Mutations in a minibinder against an SRPBCC family protein

The starting design is a 64-residue minibinder that lays two helices, joined by a loop, against its target, an SRPBCC family protein. All structures and outcomes here are computed predictions, and none has been measured experimentally.

Starting design: SKEALIKYLEELIASAEEFAQYFYEMYLESEPDDGDKYVAYDRYKDYEKLAEIFEKLKEKVEKQ

Target: MSRFTTVTRQGRVPATPAQITALVSSTAGFTVINPHLTQDPNLQITPRGVASGVGSAFAFRGKNGKGTQTVTDVTASSVEYAIDMGGMGQSRQRIDIKPDGAESIVTWSMTLDAGHNPLLRLFGLLAGKILGPSVEIGIRNLAAHDWAGKTVHAVATSAR

Structure prediction before any mutation:
């Protein structure tokens, strides 16, 4: 049973890479499309850190546990996150955005790090069945978002 | 081996009990009007039951 397990889903989103990046690299923007809010309407989200860009974070607490999600990297075509759930383990998310005409192809990945925990390694065998629906809902929420309207402001990225 | 399987089951039991404690603490920390407070309690009970299942499997392996 491997330490690392990755679940990946892909979909078409009617927005540019800049629009998508700006939305998902902020706590307020990510909350709009957060698949876990779709699955758990009682999920509590508390902003932490900066409002947007690298270091944008939130604490979350809901039916599947509690933890923090932090934006760790932002580029013109990608956003990466660290998720720390303490005793329930750690994971990373990554959103990759490739332009396709007026739309984008979005690839959303979640990587579970089971560390040395045998229960988490066992859960990794089921990750596609457990996490696949959540990642697919994230893509659907991005696709259904109302992108019409305002020009998205550029967000300063870390040079790290 | 039988001994390796028993040790693996013991580690699974300990992990399930740790997850049960994690959700029990979430339940205790939750405000009464938190819609997920009793979901946390249910998760605690689920992991207690999972530990019990692993304990029963360990007992079967020990008796082979």
């Amino acid at each position: 049973m491997s330490r690392f397990t990755t679940v990946t889903r892909q979909g078409r989103v009617p927005a540019t890479p800049a629009q998508i990046t700006a939305l998902v690299s902020s706590t307020a923007g990510f909350t709009v499309i957060n698949p876990h809010l779709t699955q758990d309407p009682n999920l509590q989200i508390t902003p932490r850190g900066v409002a947007s860009g690298v270091g944008s974070a939130f604490a979350f607490r809901g039916k599947n546990g509690k933890g923090t999600q932090t934006v760790t990297d932002v580029t013109a075509s990608s956003v990466e996150y660290a998720i720390d759930m303490g005793g329930m383990g750690q994971s990373r998310q990554r959103i990759d955005i490739k332009p396709d005409g007026a739309e984008s192809i979005v690839t959303w990945s979640m990587t579970l790090d089971a560390g040395h925990n045998p229960l988490l390694r066992l859960f990794g065998l089921l990750a596609g069945k457990i996490l696949g629906p959540s990642v697919e809902i994230g893509i659907r929420n991005l696709a259904a978002h109302d992108w019409a309207g305002k020009t998205v402001h550029a967000v300063a990225t870390s040079a790290r | 081996s039988k001994e390796a399987l028993i040790k693996y089951l013991e580690e699974l039991i300990a992990s399930a009990e740790e997850f049960a404690q994690y959700f029990y603490e979430m339940y205790l920390e939750s405000e009464p009007d938190d819609g997920d407070k009793y979901v946390a309690y249910d998760r605690y009970k689920d992991y207690e039951k999972l530990a019990e299942i692993f304990e029963k499997l360990k007992e079967k392996v020990e008796k082979q």

The binder spans two patches. Its Tyr8, Leu12, Ser15, Phe19, Tyr47, Leu50 and Phe54 gather around a mostly helical, nonpolar stretch of the target from Asn117 to Phe123. Nearer its own loop, the binder's Tyr22, Phe23, Met26 and their neighbors meet the target's Met88 and the segment from Arg61 to Lys66. This design is the first running best.

1. What does Phe23Asp do, given that this first-helix phenylalanine rests against the target's Asn64, Gly65 and Met88? The mutation is predicted to be severely damaging. The variant cannot be placed reliably on the target, probably because a broad nonpolar ring gives way to a small charged group that is costly to bury.

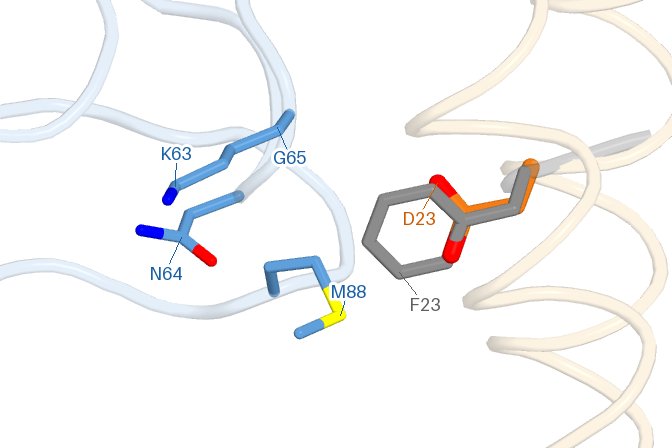
Phe23Asp laid onto the earlier pose, with the old side chain gray, the new one orange and target Lys63, Asn64, Gly65 and Met88 blue. Throughout, dashed lines are the polar contacts of just the one model drawn; the description keeps to bonds found in a majority of the models.

2. Early in the first helix, the binder's Tyr8 leans on target Pro118, so how does Tyr8Ser fare? It is predicted to be highly damaging, and the binding position becomes uncertain. Serine may be too small and polar to cover the proline or support the binder's own helix packing.

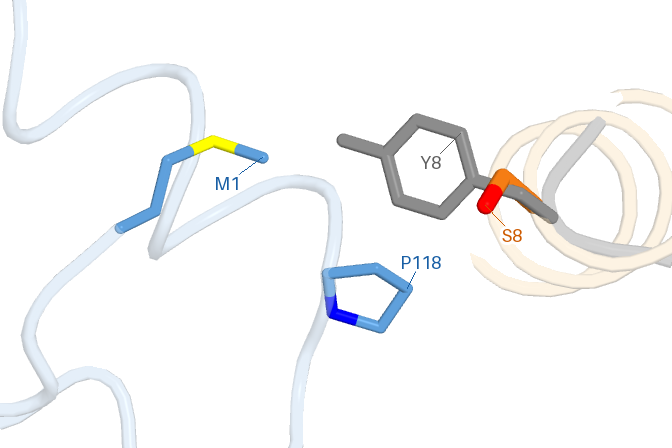
Tyr8Ser overlaid on the earlier pose, beside target Met1 and Pro118.

3. What follows from Tyr22Asp + Glu25Asp in the first helix? The tyrosine lies against target Gly65 and Met88 and hydrogen-bonds to the backbone of Lys66, while the glutamate has no lasting partner. The pair is predicted to be very damaging, leaving no dependable model of the complex. Losing the ring is a plausible cause, but aspartate also suits helices poorly, and either mutation could contribute.

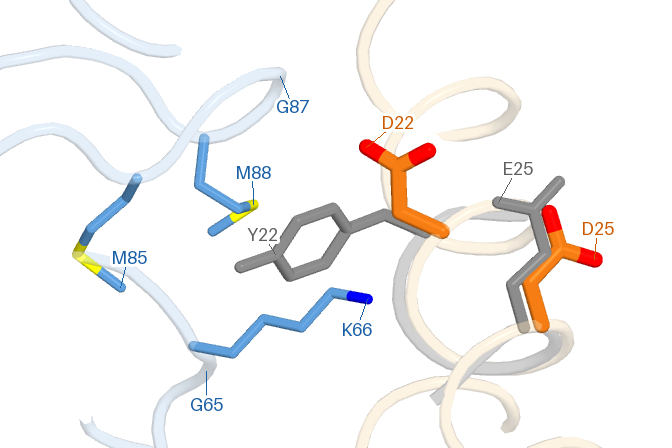
Tyr22Asp + Glu25Asp on the earlier pose, with target Gly65, Lys66, Met85, Gly87 and Met88.

4. How does the design respond to Ala40Ile, at a second-helix alanine with no regular target contact? The mutation is predicted to be tolerated, with essentially no change, and is not kept. Isoleucine grazes target Gly62 and Lys63, and binder Arg43 gains hydrogen bonds to target Asn64 and the Lys63 backbone. Losses may offset this: binder Asp34 gives up its bond to target Gln44, and binder Asp36 its contact with Gly62 and its bond to the Lys63 backbone.

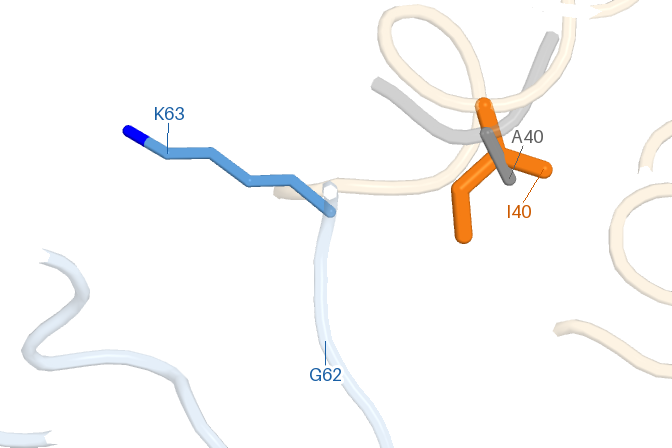
Ala40Ile next to target Gly62 and Lys63.

5. The binder's Leu50 meets target Leu119 from the second helix, so what comes of Leu50Lys? The prediction is strongly damaging, with no trustworthy bound arrangement. Lysine presumably brings a charge into an oily cluster that cannot compensate for it.

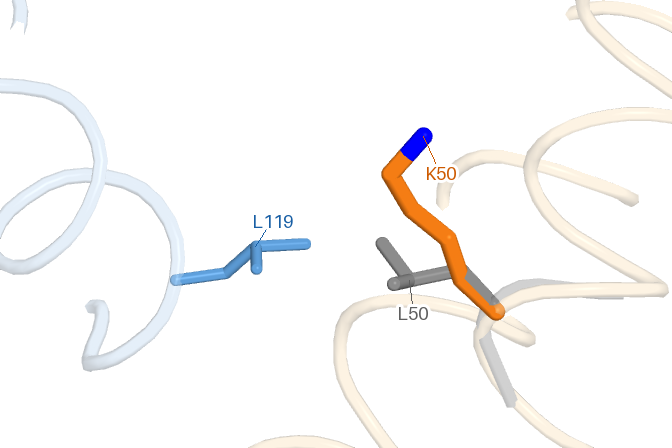
Leu50Lys superimposed on the earlier pose, near target Leu119.

6. What is the effect of Glu31Asp + Gly35Pro in the binder's loop, where the glutamate has no steady partner and the glycine brushes target Asn42? Together they are predicted to be damaging. Contacts at both sites stay much the same, although binder Phe23 loses touch with target Gly65. Proline restricts the backbone and might reshape the loop, but its effect cannot be separated from the aspartate's.

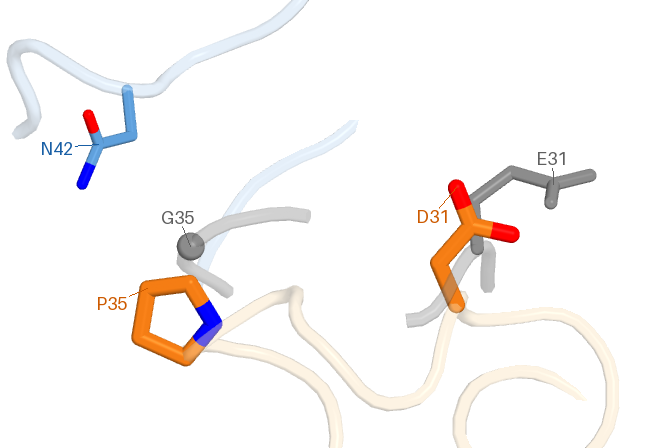
Glu31Asp + Gly35Pro, shown with target Asn42.

7. What happens with Phe19Trp + Tyr22Met? On the first helix, Phe19 bridges target Met88, Leu119 and Leu120, while Tyr22 engages target Gly65, Met88 and the Lys66 backbone. This combination is predicted to be severely damaging, and no clear docking position emerges. Tryptophan may crowd its site, and methionine lacks tyrosine's ring and hydroxyl, so either could be responsible.

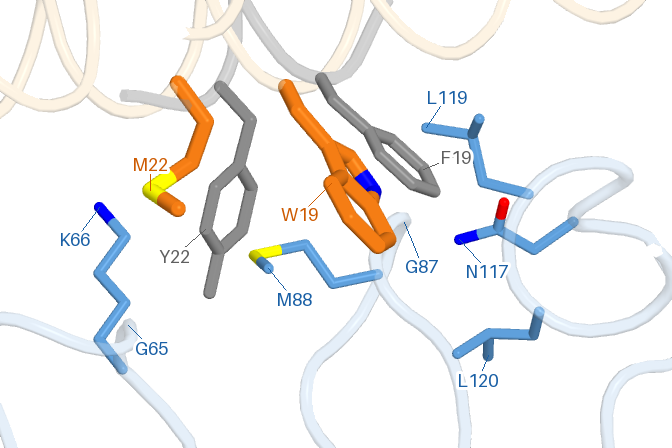
Phe19Trp + Tyr22Met among target residues including Gly65, Lys66, Met88, Leu119 and Leu120.

8. How does Ala40Ile + Tyr47Trp compare, when on the second helix the alanine has no stable contact and the tyrosine rests on target Phe123? The pair is predicted to be strongly advantageous and becomes the running best. Binder Ile40 settles against target Gly62 and Lys63, while Trp47 reaches target Leu119 as well as Phe123. Since Ala40Ile alone is neutral, the larger ring's coverage of the nonpolar patch probably drives the gain, though it may need the isoleucine's help.

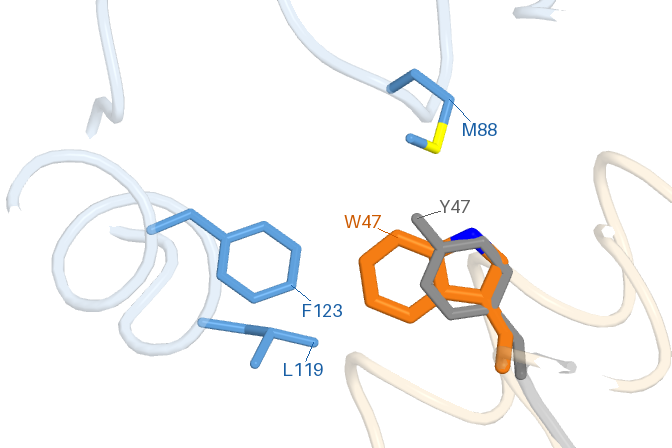
Tyr47Trp with target Met88, Leu119 and Phe123.

9. With those mutations carried forward, what does Phe54Met do at a second-helix position that touches target Leu119? It is predicted to be damaging. Methionine keeps no consistent target contact, suggesting that a flexible chain fills this space less well than a rigid ring.

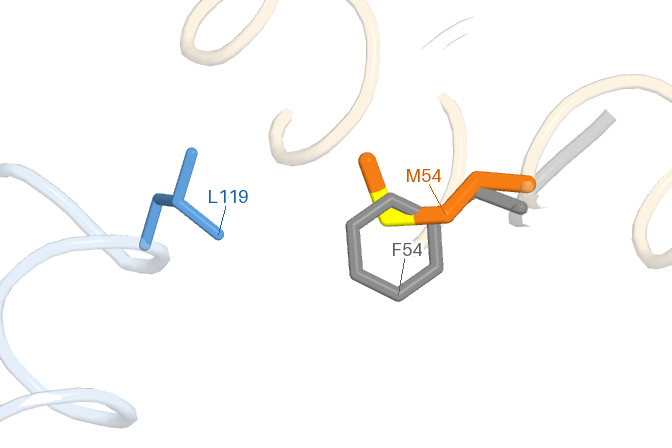
Phe54Met and target Leu119.

10. The binder's Ala16, in the first helix, only skims target Leu119, so how does Ala16Ser turn out? Serine is predicted to be tolerated, making no real difference, and the running best stands. The light contact persists, and binder Asp36 picks up target Asn42. Serine's similar size probably lets it fit the same space.

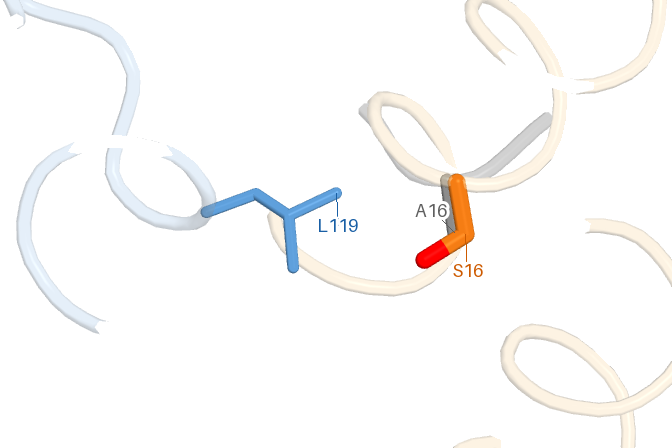
Ala16Ser beside target Leu119.

11. What about Ala16Tyr, replacing the same alanine at the edge of target Leu119? This mutation is predicted to be very damaging. Tyrosine does press against Leu119, but binder Phe54 loses that residue and binder Phe23 loses target Gly65. The bulky ring seems to wedge its neighbors out of place, which shows how a local contact can cost more than it adds.

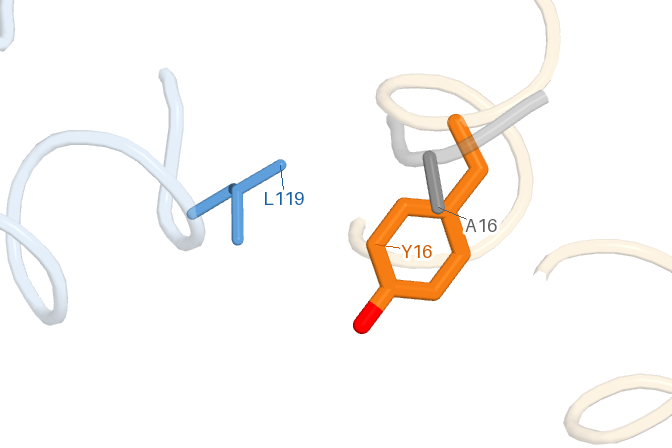
Ala16Tyr beside target Leu119.

12. What results from Phe23Ile + Tyr27Phe in the first helix, where Phe23 covers target Asn64, Gly65 and Met88 and Tyr27 has no persistent contact? The predicted effect is damaging. Ile23 retains only Met88, Phe27 still lacks a steady partner, and binder Tyr22 slips off target Gly65. The shorter, branched isoleucine probably cannot reach the target's loop, although Tyr27Phe may share the blame.

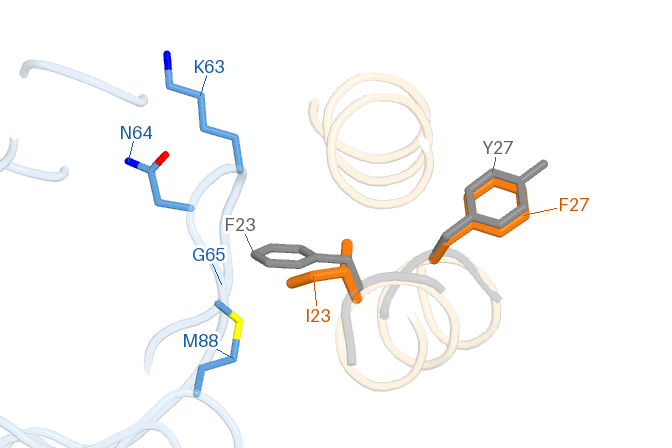
Phe23Ile + Tyr27Phe with target Lys63, Asn64, Gly65 and Met88.

13. In the second helix, binder Val39 sits against target Lys63, so what does Val39Gly bring? It is predicted to be advantageous and joins the running best. Glycine makes only faint contact with Lys63, while binder Leu12 gains target Leu122 and binder Asp36 gains target Asn42. Glycine usually destabilizes helices, but removing the side chain here may let the whole binder seat more closely.

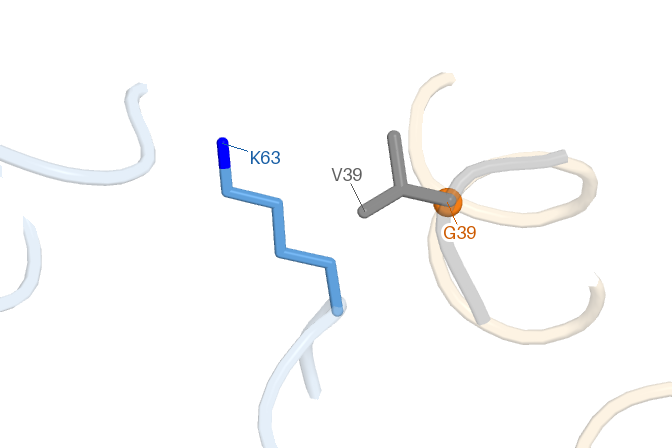
Val39Gly next to target Lys63.

14. How does Tyr8Ile fare, now that this first-helix tyrosine only brushes target Met1, Pro118 and Leu122? It is predicted to be tolerated, about level with the running best, and is not adopted. Isoleucine holds no regular target contact, and binder Leu12 loses target Leu122. Set beside Tyr8Ser, this hints that nonpolar bulk matters more than the ring, perhaps for the binder's fold, though the two trials start from different designs.

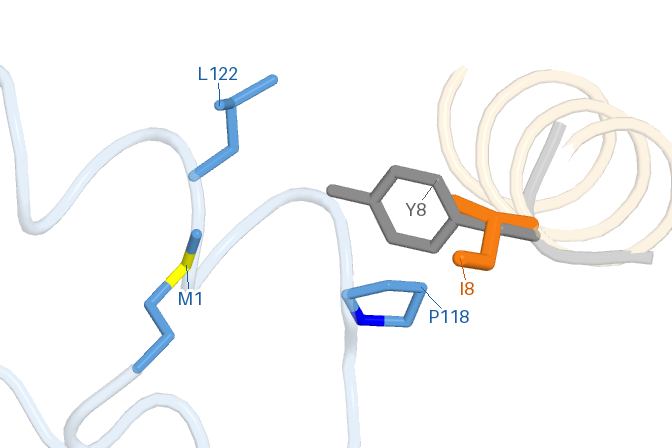
Tyr8Ile with target Met1, Pro118 and Leu122.

15. What does Ser30Ala + Asp36Asn do? Ser30, in the binder's loop, hydrogen-bonds to target Arg61. Asp36, in its second helix, touches target Asn42, Gly62 and Lys63, bonds to the Lys63 backbone and lies near the like-charged target Asp40. The pair is predicted to be highly damaging, and the binder's placement becomes unreliable. Disrupting the polar contacts apparently outweighs any relief of charge repulsion, but neither mutation is tested alone.

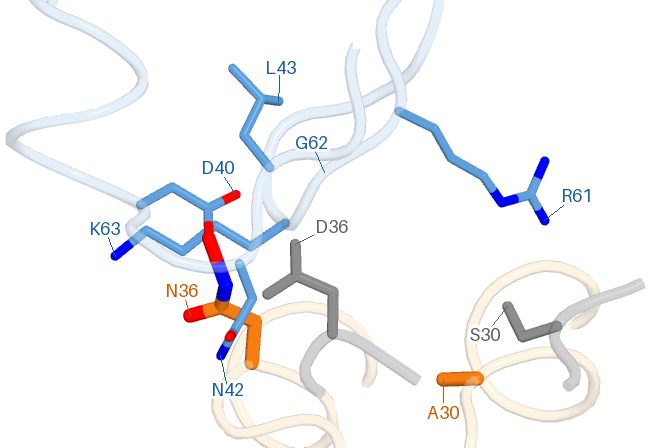
Ser30Ala + Asp36Asn on the earlier pose, with target Asp40, Asn42, Leu43, Arg61, Gly62 and Lys63.

16. In the running best, Ser15 of the first helix lies against target Leu119, so what comes of Ser15Arg? Arginine is predicted to be tolerated, with a neutral result, and is not carried forward. It spreads across target Asn117, Pro118 and Leu119. The contacts do not explain why this wider reach brings no benefit.

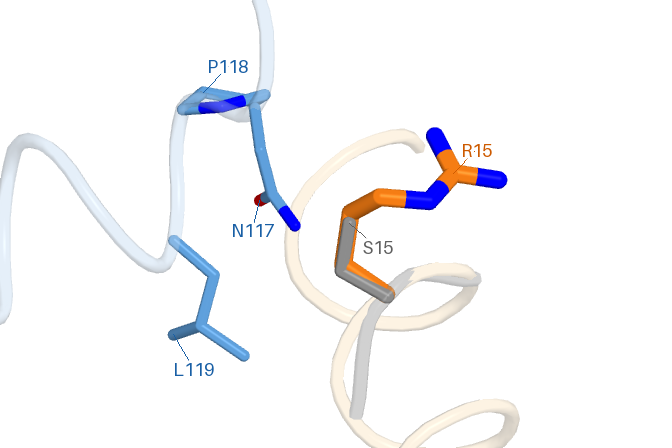
Ser15Arg alongside target Asn117, Pro118 and Leu119.

The best design overall is that of trial 13, which carries Val39Gly + Ala40Ile + Tyr47Trp. It is predicted to bind far better than the starting design, and its interface is modelled with confidence.

Final design: SKEALIKYLEELIASAEEFAQYFYEMYLESEPDDGDKYGIYDRYKDWEKLAEIFEKLKEKVEKQ

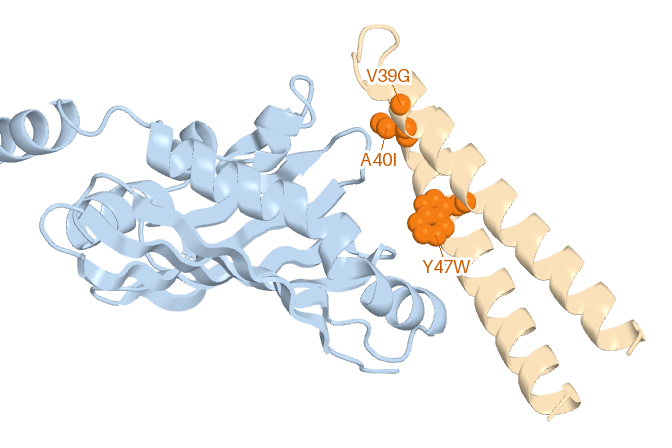
The whole final complex, with the target pale blue, the binder pale orange and side chains that differ from the start as orange spheres.

Around the target's Leu119, the predictions favor a close-fitting nonpolar surface. The binder supplies it with Leu12, Phe19 and Phe54, and with a tryptophan at position 47 that spans target Met88, Leu119 and Phe123. Binder position 50 does better as leucine than as lysine, position 16 should stay small, and position 8 appears to need nonpolar bulk. Position 15 accepts either serine or arginine.

Along the target's Arg61 to Lys66 segment and Met88, the predictions favor keeping the binder's aromatic Tyr22 and Phe23 beside Met26, with glycine at 39 and isoleucine at 40 facing target Lys63. Polar links complete the modelled interface: binder Glu29 forms salt bridges with target Arg61 and Lys66, while binder Ser30, Asp34, Asp36 and Arg43 hydrogen-bond to target Arg61, Gln44, the Lys63 backbone and Asn64, respectively.

The same predictions argue against placing charges in the nonpolar contacts, crowding binder position 16 or giving up the rings at 22, 23 and 54. They also disfavor changing Ser30 together with Asp36, or Glu31 together with Gly35, as tried here, although paired mutations leave each position's share uncertain.